A proline, set in a loop between an aspartate and an arginine, was the landmark of this site on the YCII-related domain-containing protein from an Actinomycetes bacterium. The site also took in a strand leucine and a largely nonpolar helical face.

Target sequence: MNRTLDEGEAAATMPRFACFLRPPTSDPRPVSAEVLAAHTAYLHQLLADGRLVAAGLLDDPREGLMVFDAVDLEHARAIAAADPAVADGGRQAIVRQWNVEIERSRETTSPT

Starting minibinder, 64 residues: MTKEEREKMVAEMKEMIEAVKKYGDKFAIRLAKMIEAKVEANVDDEHLEPYYANIMVQKKMALQ

Predicted complex (target, then binder):
């Protein structure tokens, strides 16, 4: 029996991580405009590299969530630590592996 | 903040939102529309301030 037809699907199962960004509990402070712009650019870099799934503000806009793919938790933590908002110290990253088991199929937006 | 201060901040945010809608990329426009909805929902002062910071950065980037 030949099972080679499923090999492409295995490559699409790279580990996925949720990274919550929040103010530090002991020393909350605003993120400067320069750091916020650098953070925005970092998110766009992750998107262009094919790593970022989605990112945005939570219902408390001092907090954010970014969801991205990485080879393991150590790599995911390095990606989070490289975020300018985290490196500055204005945001604390909480990284968790997200074992997605149920997901909606996405439709591609038709060009108009 | 005082009611008057909040009203001035909201007016400024509305101007920045419109500038981002006009000049921003698709991601900036999406964020501007979300912030607009939050302003219209009359969110607390402590939530309004981060939205102000975000729209200000998006306007700055859009006008570069």
């Amino acid at each position: 029996m030949n099972r080679t037809l499923d090999e492409g699907e295995a490559a699409a199962t790279m580990p996925r991580f949720a990274c919550f960004l929040r103010p530090p509990t002991s020393d909350p402070r605003p993120v400067s405009a320069e750091v916020l712009a650098a953070h925005t650019a970092y998110l766009h870099q992750l998107l262009a590299d094919g790593r970022l799934v989605a990112a945005g503000l939570l219902d408390d806009p001092r907090e954010g969530l970014m969801v991205f793919d990485a080879v393991d938790l150590e790599h995911a933590r390095a990606i989070a630590a490289a975020d300018p908002a985290v490196a500055d110290g204005g945001r604390q990253a909480i990284v968790r592996q997200w074992n997605v088991e149920i997901e909606r199929s996405r439709e591609t937006t038709s060009p108009t | 903040m005082t009611k008057e201060e909040r009203e001035k901040m909201v007016a400024e945010m509305k101007e920045m939102i419109e500038a981002v809608k006009k000049y921003g990329d698709k991601f900036a426009i999406r964020l501007a529309k979300m912030i607009e909805a939050k302003v219209e929902a009359n969110v607390d002062d402590e939530h309004l301030e981060p939205y102000y910071a975000n729209i200000m950065v998006q306007k700055k980037m859009a006008l570069q």

Every structure and every verdict on binding here came from computation, with no experiment behind it. Each step made one or more swaps in the parent sequence, meaning the best binder so far.

## Step 1: Q58R

Binder Gln58, on helix 3, only grazed target Thr40. Swapping it for arginine was predicted to weaken binding greatly. No reliable pose emerged, so contacts could not explain the loss, and the starting design remained the parent sequence.

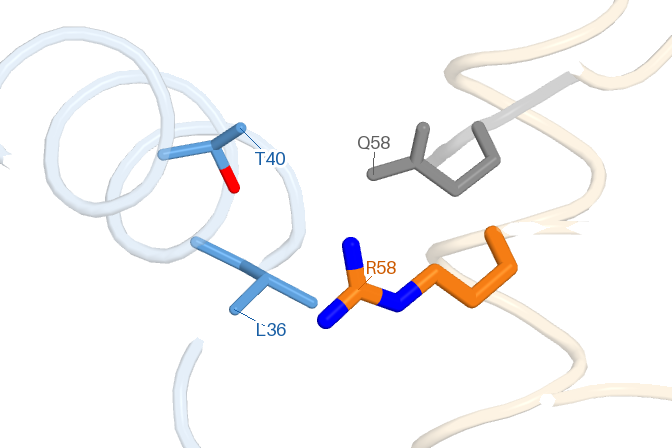
Q58R near target Leu36 and Thr40, with the old side chain gray, the new one orange and target residues blue. Only one of the repeated predictions is pictured each time, with dashes for its possible hydrogen bonds; the text follows the consensus of the predictions, so the two can differ.

## Step 2: H47D and N54Y

On binder helix 3, His47 lay against target Asp60 and Pro61, while Asn54 scarcely reached target Leu36 and Leu57. Predicted affinity rose, and both swaps were kept.

Asp47 stayed on Pro61 and formed a salt bridge with target Arg62, despite the like charge of Asp60 nearby. Binder Glu46 traded its own bridge to Arg62 for a backbone hydrogen bond. Tyr54 packed against both leucines. The new charge pair, the ring's cover of nonpolar surface, or both may have helped.

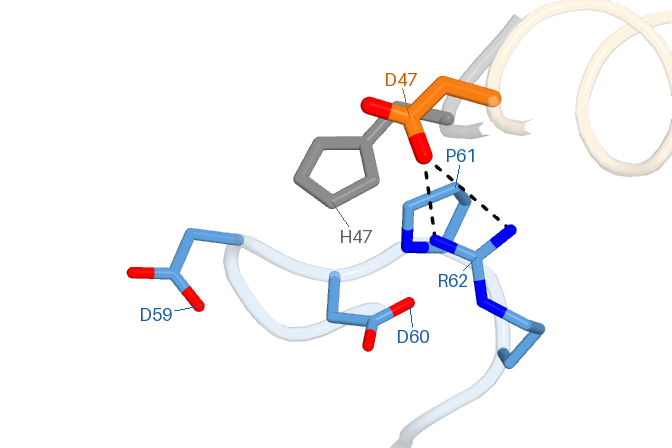
H47D beside target Asp59, Asp60, Pro61 and Arg62.

## Step 3: D25E and V57L

Asp25, in a binder loop, brushed target His44, and Val57 on helix 3 rested on target Leu36 and Ala37. Lengthening both was predicted to destabilize the complex severely, and the binder could not be placed with confidence. Leucine may have crowded the target helix, though its effect was not isolated.

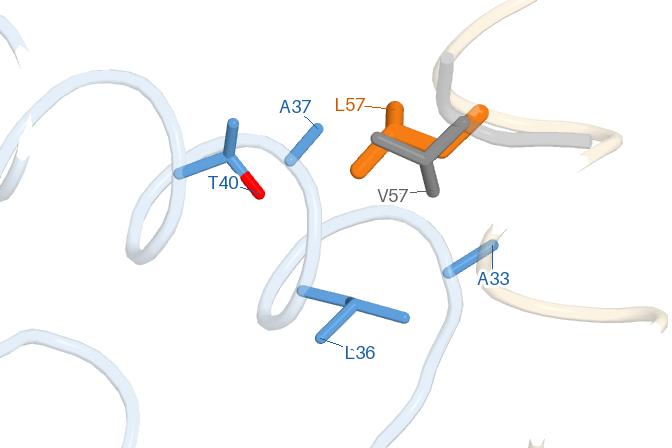
V57L laid onto the parent's pose, with target Ala33, Leu36, Ala37 and Thr40.

## Step 4: A53H and M61T

Along binder helix 3, Ala53 made marginal contact with target Leu36, and Met61 leaned on target Thr40. Predicted affinity fell steeply, leaving no trustworthy pose. A polar ring may have suited the leucine poorly, or the short, branched threonine may have lacked methionine's reach.

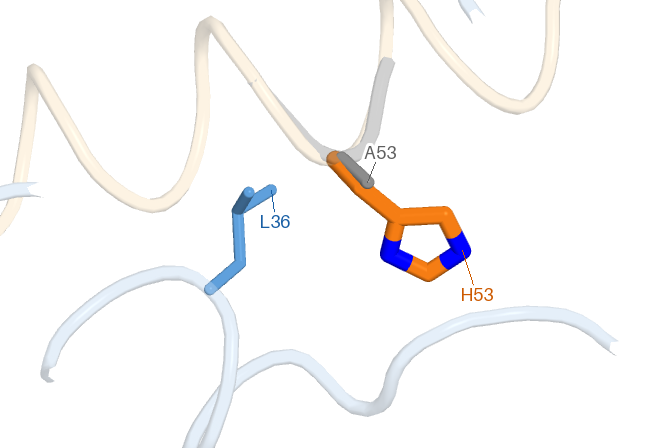
A53H overlaid on the parent's pose beside target Leu36.

## Step 5: M34A and Q58E

Met34 on binder helix 2 packed against target Leu57, while binder Gln58 skimmed target Thr40. The pair was predicted to weaken binding sharply, and the binder's position became uncertain. Lost nonpolar bulk and added negative charge were both plausible causes.

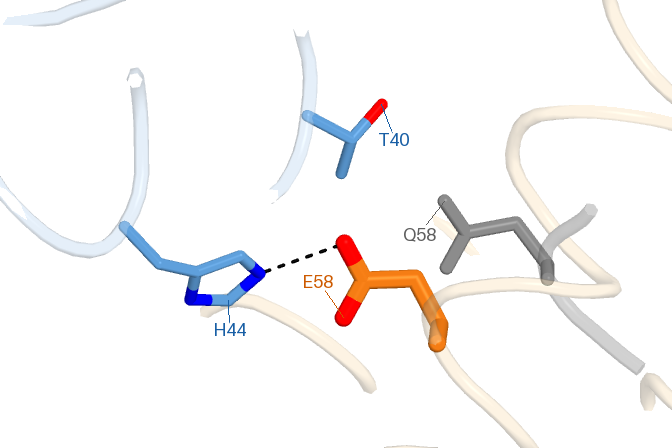
Q58E with target Thr40 and His44.

## Step 6: M56L and Q58E

Met56 and Gln58, both on binder helix 3, lightly touched target Ala33 and Thr40, respectively. A large fall in predicted affinity followed, without a dependable pose. Glutamate at 58 had now appeared in two losses, but never alone, so its share remained unclear.

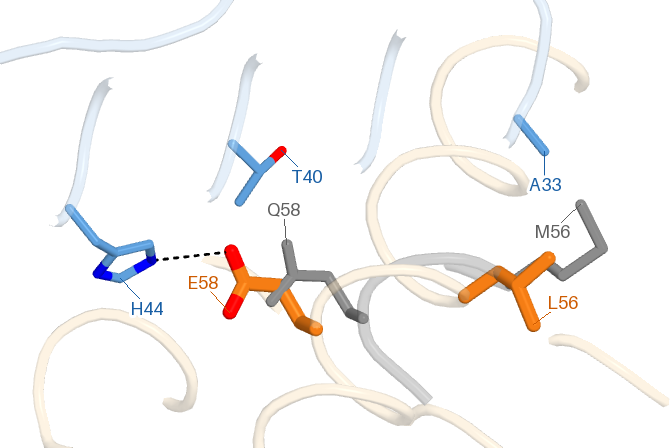
Q58E and M56L with target Ala33, Thr40 and His44.

## Step 7: Q58R

Arginine again replaced binder Gln58 at the edge of target Thr40, now in a parent sequence carrying Asp47 and Tyr54. The swap was predicted to destabilize the complex greatly. As before, there was no credible pose from which to read a reason.

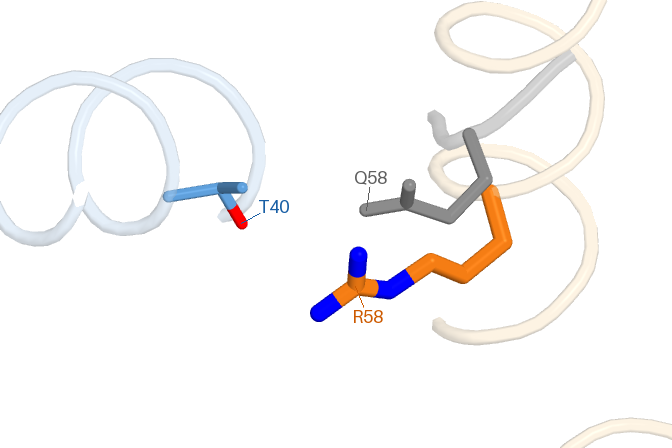
Q58R next to target Thr40.

## Step 8: Y51F

Tyr51 on binder helix 3 sat against target Leu57 and Pro61, and phenylalanine removed only its hydroxyl. Predicted affinity fell far below the parent's, and no clear binding arrangement survived. The hydroxyl apparently mattered, although the packing contacts did not show why.

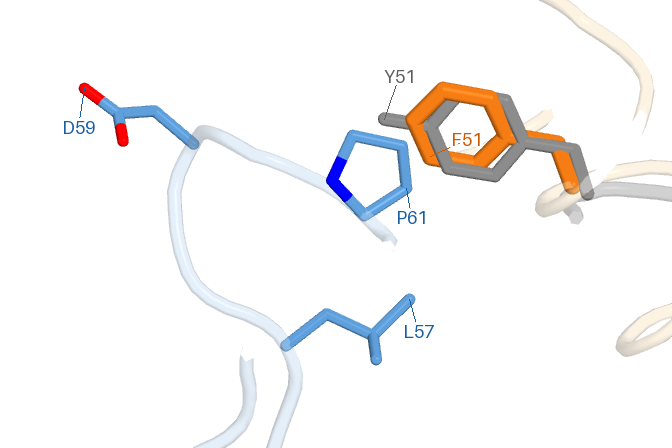
Y51F among target Leu57, Asp59 and Pro61.

## Step 9: D25Y, L31F and D47W

Binder Asp25 grazed target His44, and Leu31 on helix 2 just reached target Leu57. Binder Asp47 held target Pro61 and Arg62. Making all three aromatic was predicted to weaken binding drastically, with no reliable placement. Tryptophan could not keep the salt bridge, but added bulk at any of these positions might also have interfered.

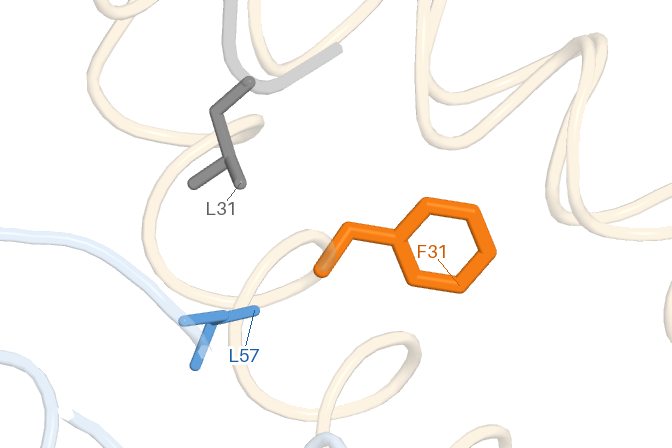
L31F laid onto the parent's pose near target Leu57.

## Step 10: P50N

Pro50 on binder helix 3 nestled against target Pro61 and Arg62. With asparagine there, predicted affinity fell sharply.

Asn50 kept the Pro61 contact and hydrogen-bonded to target Arg91, but left Arg62. Binder Glu46 regained its Arg62 salt bridge in place of the backbone bond, and binder Val57 reached target Thr40, while binder Phe27 lost target Leu47. The gains seemingly did not repay the lost packing, perhaps because exposed polar contacts compete with water.

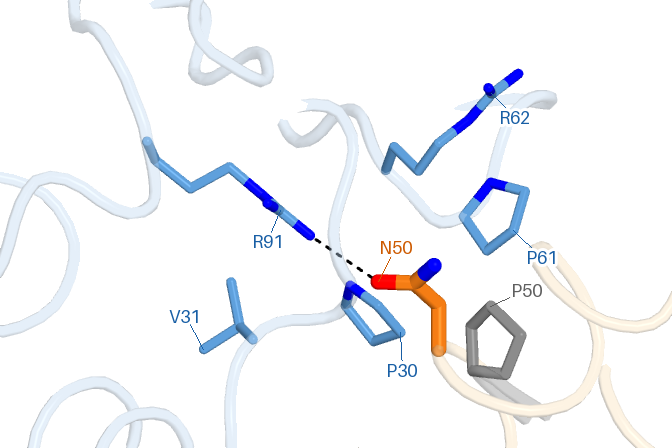
P50N with target Val31, Pro61, Arg62 and Arg91.

## Step 11: P50W and Y51L

Binder Pro50 and Tyr51 shared target Pro61, the former also touching target Arg62 and the latter target Leu57. Together the swaps were predicted to destabilize the complex markedly.

Trp50 spread over target Val31, Arg62 and Arg91 but left Pro61, and Leu51 retained only Pro61. Binder Lys38 gained a hydrogen bond to the backbone of target Asp59, and Glu46 switched back to its salt bridge. Reaching more of the target may have mattered less than covering Pro61 and Leu57 well.

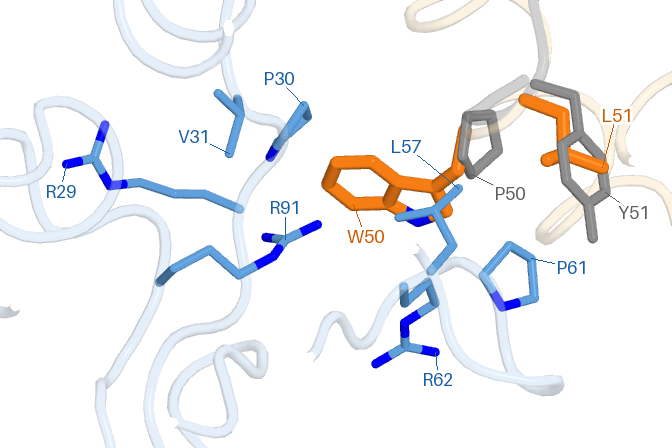
P50W and Y51L with target Val31, Leu57, Pro61, Arg62 and Arg91.

## Step 12: L31M, D47S and V57S

Binder Leu31 brushed target Leu57, Asp47 paired with target Arg62, and binder Val57 covered target Leu36 and Ala37. Predicted affinity dropped heavily, and the pose was unresolved. The serines could supply neither a charge nor much nonpolar surface, and either loss might have been costly.

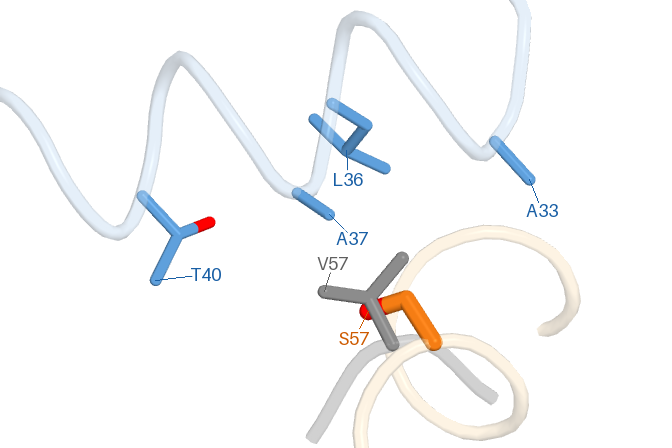
V57S overlaid on the parent's pose, with target Ala33, Leu36, Ala37 and Thr40.

## Step 13: A53L

Binder Ala53 offered only a methyl group, which hardly reached target Leu36. Leucine was predicted to strengthen binding, and it joined Asp47 and Tyr54 in the parent sequence.

Leu53 packed against target Ala33 and Leu36. As a lone swap it earned the credit, probably by filling a gap beside the helix with nonpolar surface. Histidine, tried earlier alongside M61T, had offered bulk of a more polar kind.

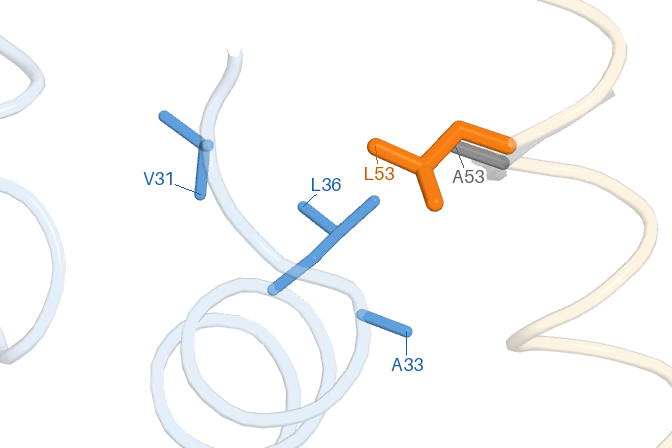
A53L with target Val31, Ala33 and Leu36.

## Step 14: D25Y and F27V

Binder Asp25 skirted target His44, while Phe27 on helix 2 lay across target His44 and Leu47. These swaps were predicted to weaken binding substantially and gave no convincing pose. Valine was probably too short to span both residues, though Tyr25 could also have contributed.

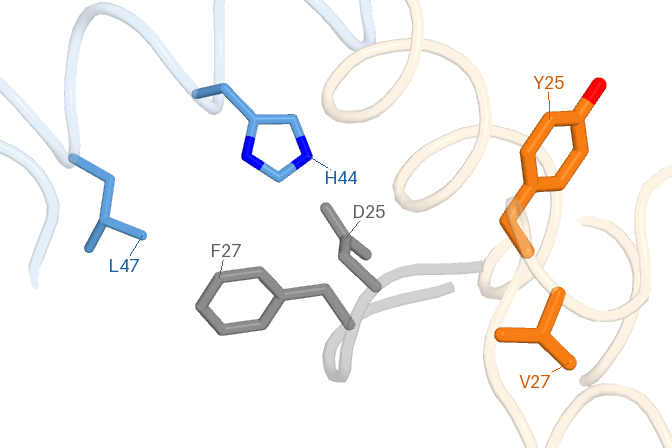
F27V and D25Y laid onto the parent's pose, with target His44 and Leu47.

## Step 15: P50H, Y52H and Q58R

On binder helix 3, Pro50 touched target Pro61 and Arg62, Tyr52 had no lasting target contact, and Gln58 grazed target Thr40. The combination was predicted to stabilize the complex, and all three entered the parent sequence.

His50 kept both loop contacts, unlike asparagine or tryptophan. His52 still had no steady target partner, and Arg58 settled against Thr40. Binder Tyr54 now packed against Pro61 and hydrogen-bonded to its backbone, Glu46 exchanged its backbone bond for the Arg62 salt bridge, and Tyr51 lost target Leu57.

A better fit around the loop may explain the gain, but no swap was isolated. Q58R alone had twice lowered predicted affinity greatly, so its effect may have depended on its companions or on Leu53.

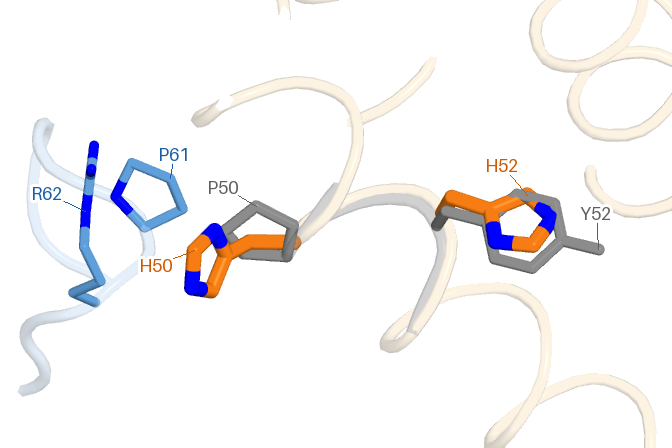
P50H and Y52H with target Pro61 and Arg62.

## Step 16: F27M, E46P and M61N

Binder Phe27 covered target His44 and Leu47, Glu46 on helix 3 bridged to target Arg62, and binder Met61 lay on target Ala37 and Thr40. Predicted affinity plunged, and no pose could be trusted. Three contact points changed at once, and proline may also have disturbed the backbone.

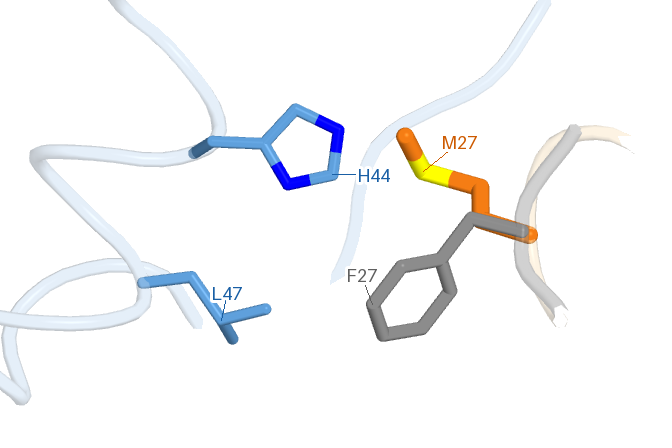
F27M overlaid on the parent's pose beside target His44 and Leu47.

## Step 17: F27M and E46D

Methionine again replaced the binder ring on target His44 and Leu47, while Glu46, partner to target Arg62, was shortened by one carbon. This was predicted to destabilize the complex considerably.

Met27 touched only Leu47, and Asp46 scarcely reached Arg62. Binder Tyr54 lost both interactions with target Pro61, and binder Met61 lost target Ala37. Keeping nonpolar character and charge was apparently insufficient when shape and reach changed.

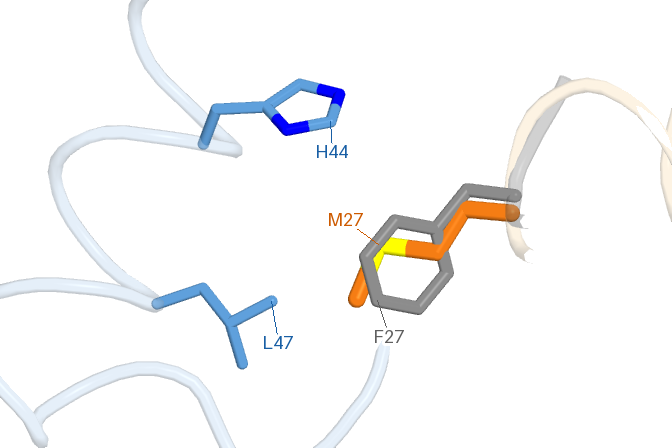
F27M with target His44 and Leu47.

## Step 18: D47V and V57L

Binder Asp47 touched target Pro61 and bridged to Arg62, close to Asp60. Binder Val57 sat among target Ala33, Leu36 and Ala37. Predicted affinity fell a long way, with no secure pose. Losing the bridge may have outweighed any relief of repulsion from Asp60, or leucine may have been too large.

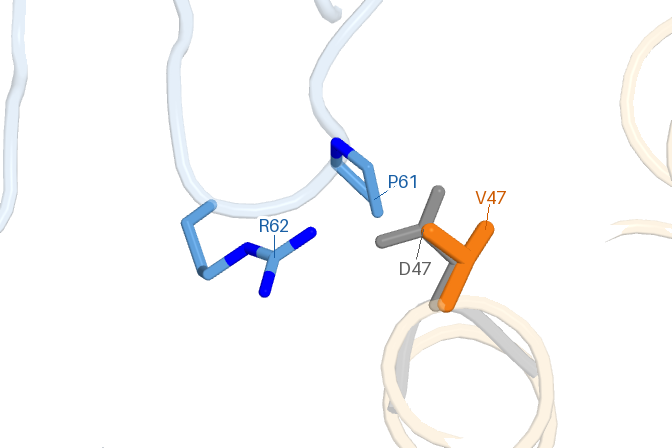
D47V laid onto the parent's pose, with target Pro61 and Arg62.

## The resulting design

The best design came from step 15 and carried H47D, P50H, Y52H, A53L, N54Y and Q58R. Its predicted affinity was far above that of the start, and its interface was modelled with confidence.

Final sequence: MTKEEREKMVAEMKEMIEAVKKYGDKFAIRLAKMIEAKVEANVDDEDLEHYHLYIMVRKKMALQ

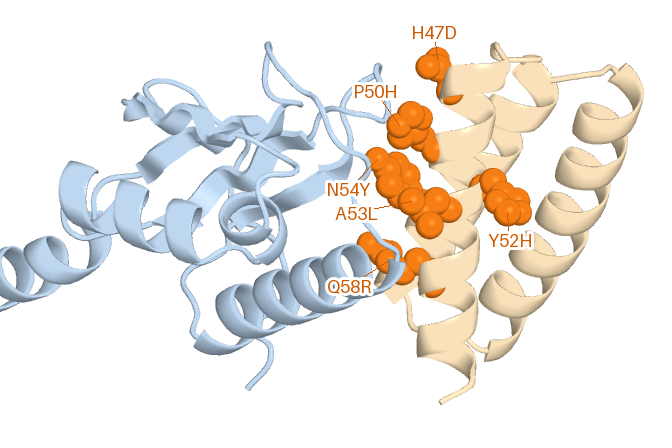
The whole final complex, with the target pale blue, the binder pale orange and side chains that differ from the start as orange spheres.

## What the predictions favored

At the target's Pro61 and Arg62 loop, the predictions favored two binder acids, the long Glu46 and Asp47, both paired with the arginine. Binder position 50 did best when touching both loop residues. Tyrosine was preferred to phenylalanine at 51, and Tyr54 linked the loop to target Leu36 and Leu57.

Along the target's helical face, they favored fitted nonpolar side chains on the binder: leucine at 53, compact valine at 57, long methionine at 61, and phenylalanine at 27 across target His44 and Leu47. Binder Arg58 was accepted beside target Thr40 only in combination.

The predictions argued against removing or shortening the acids, putting small polar residues at 57 or 61, enlarging Val57, replacing Phe27, or trading loop packing for contact with target Arg91. Most of these cautions came from combined swaps, so they were less certain than the single-swap findings at binder positions 50, 51 and 53.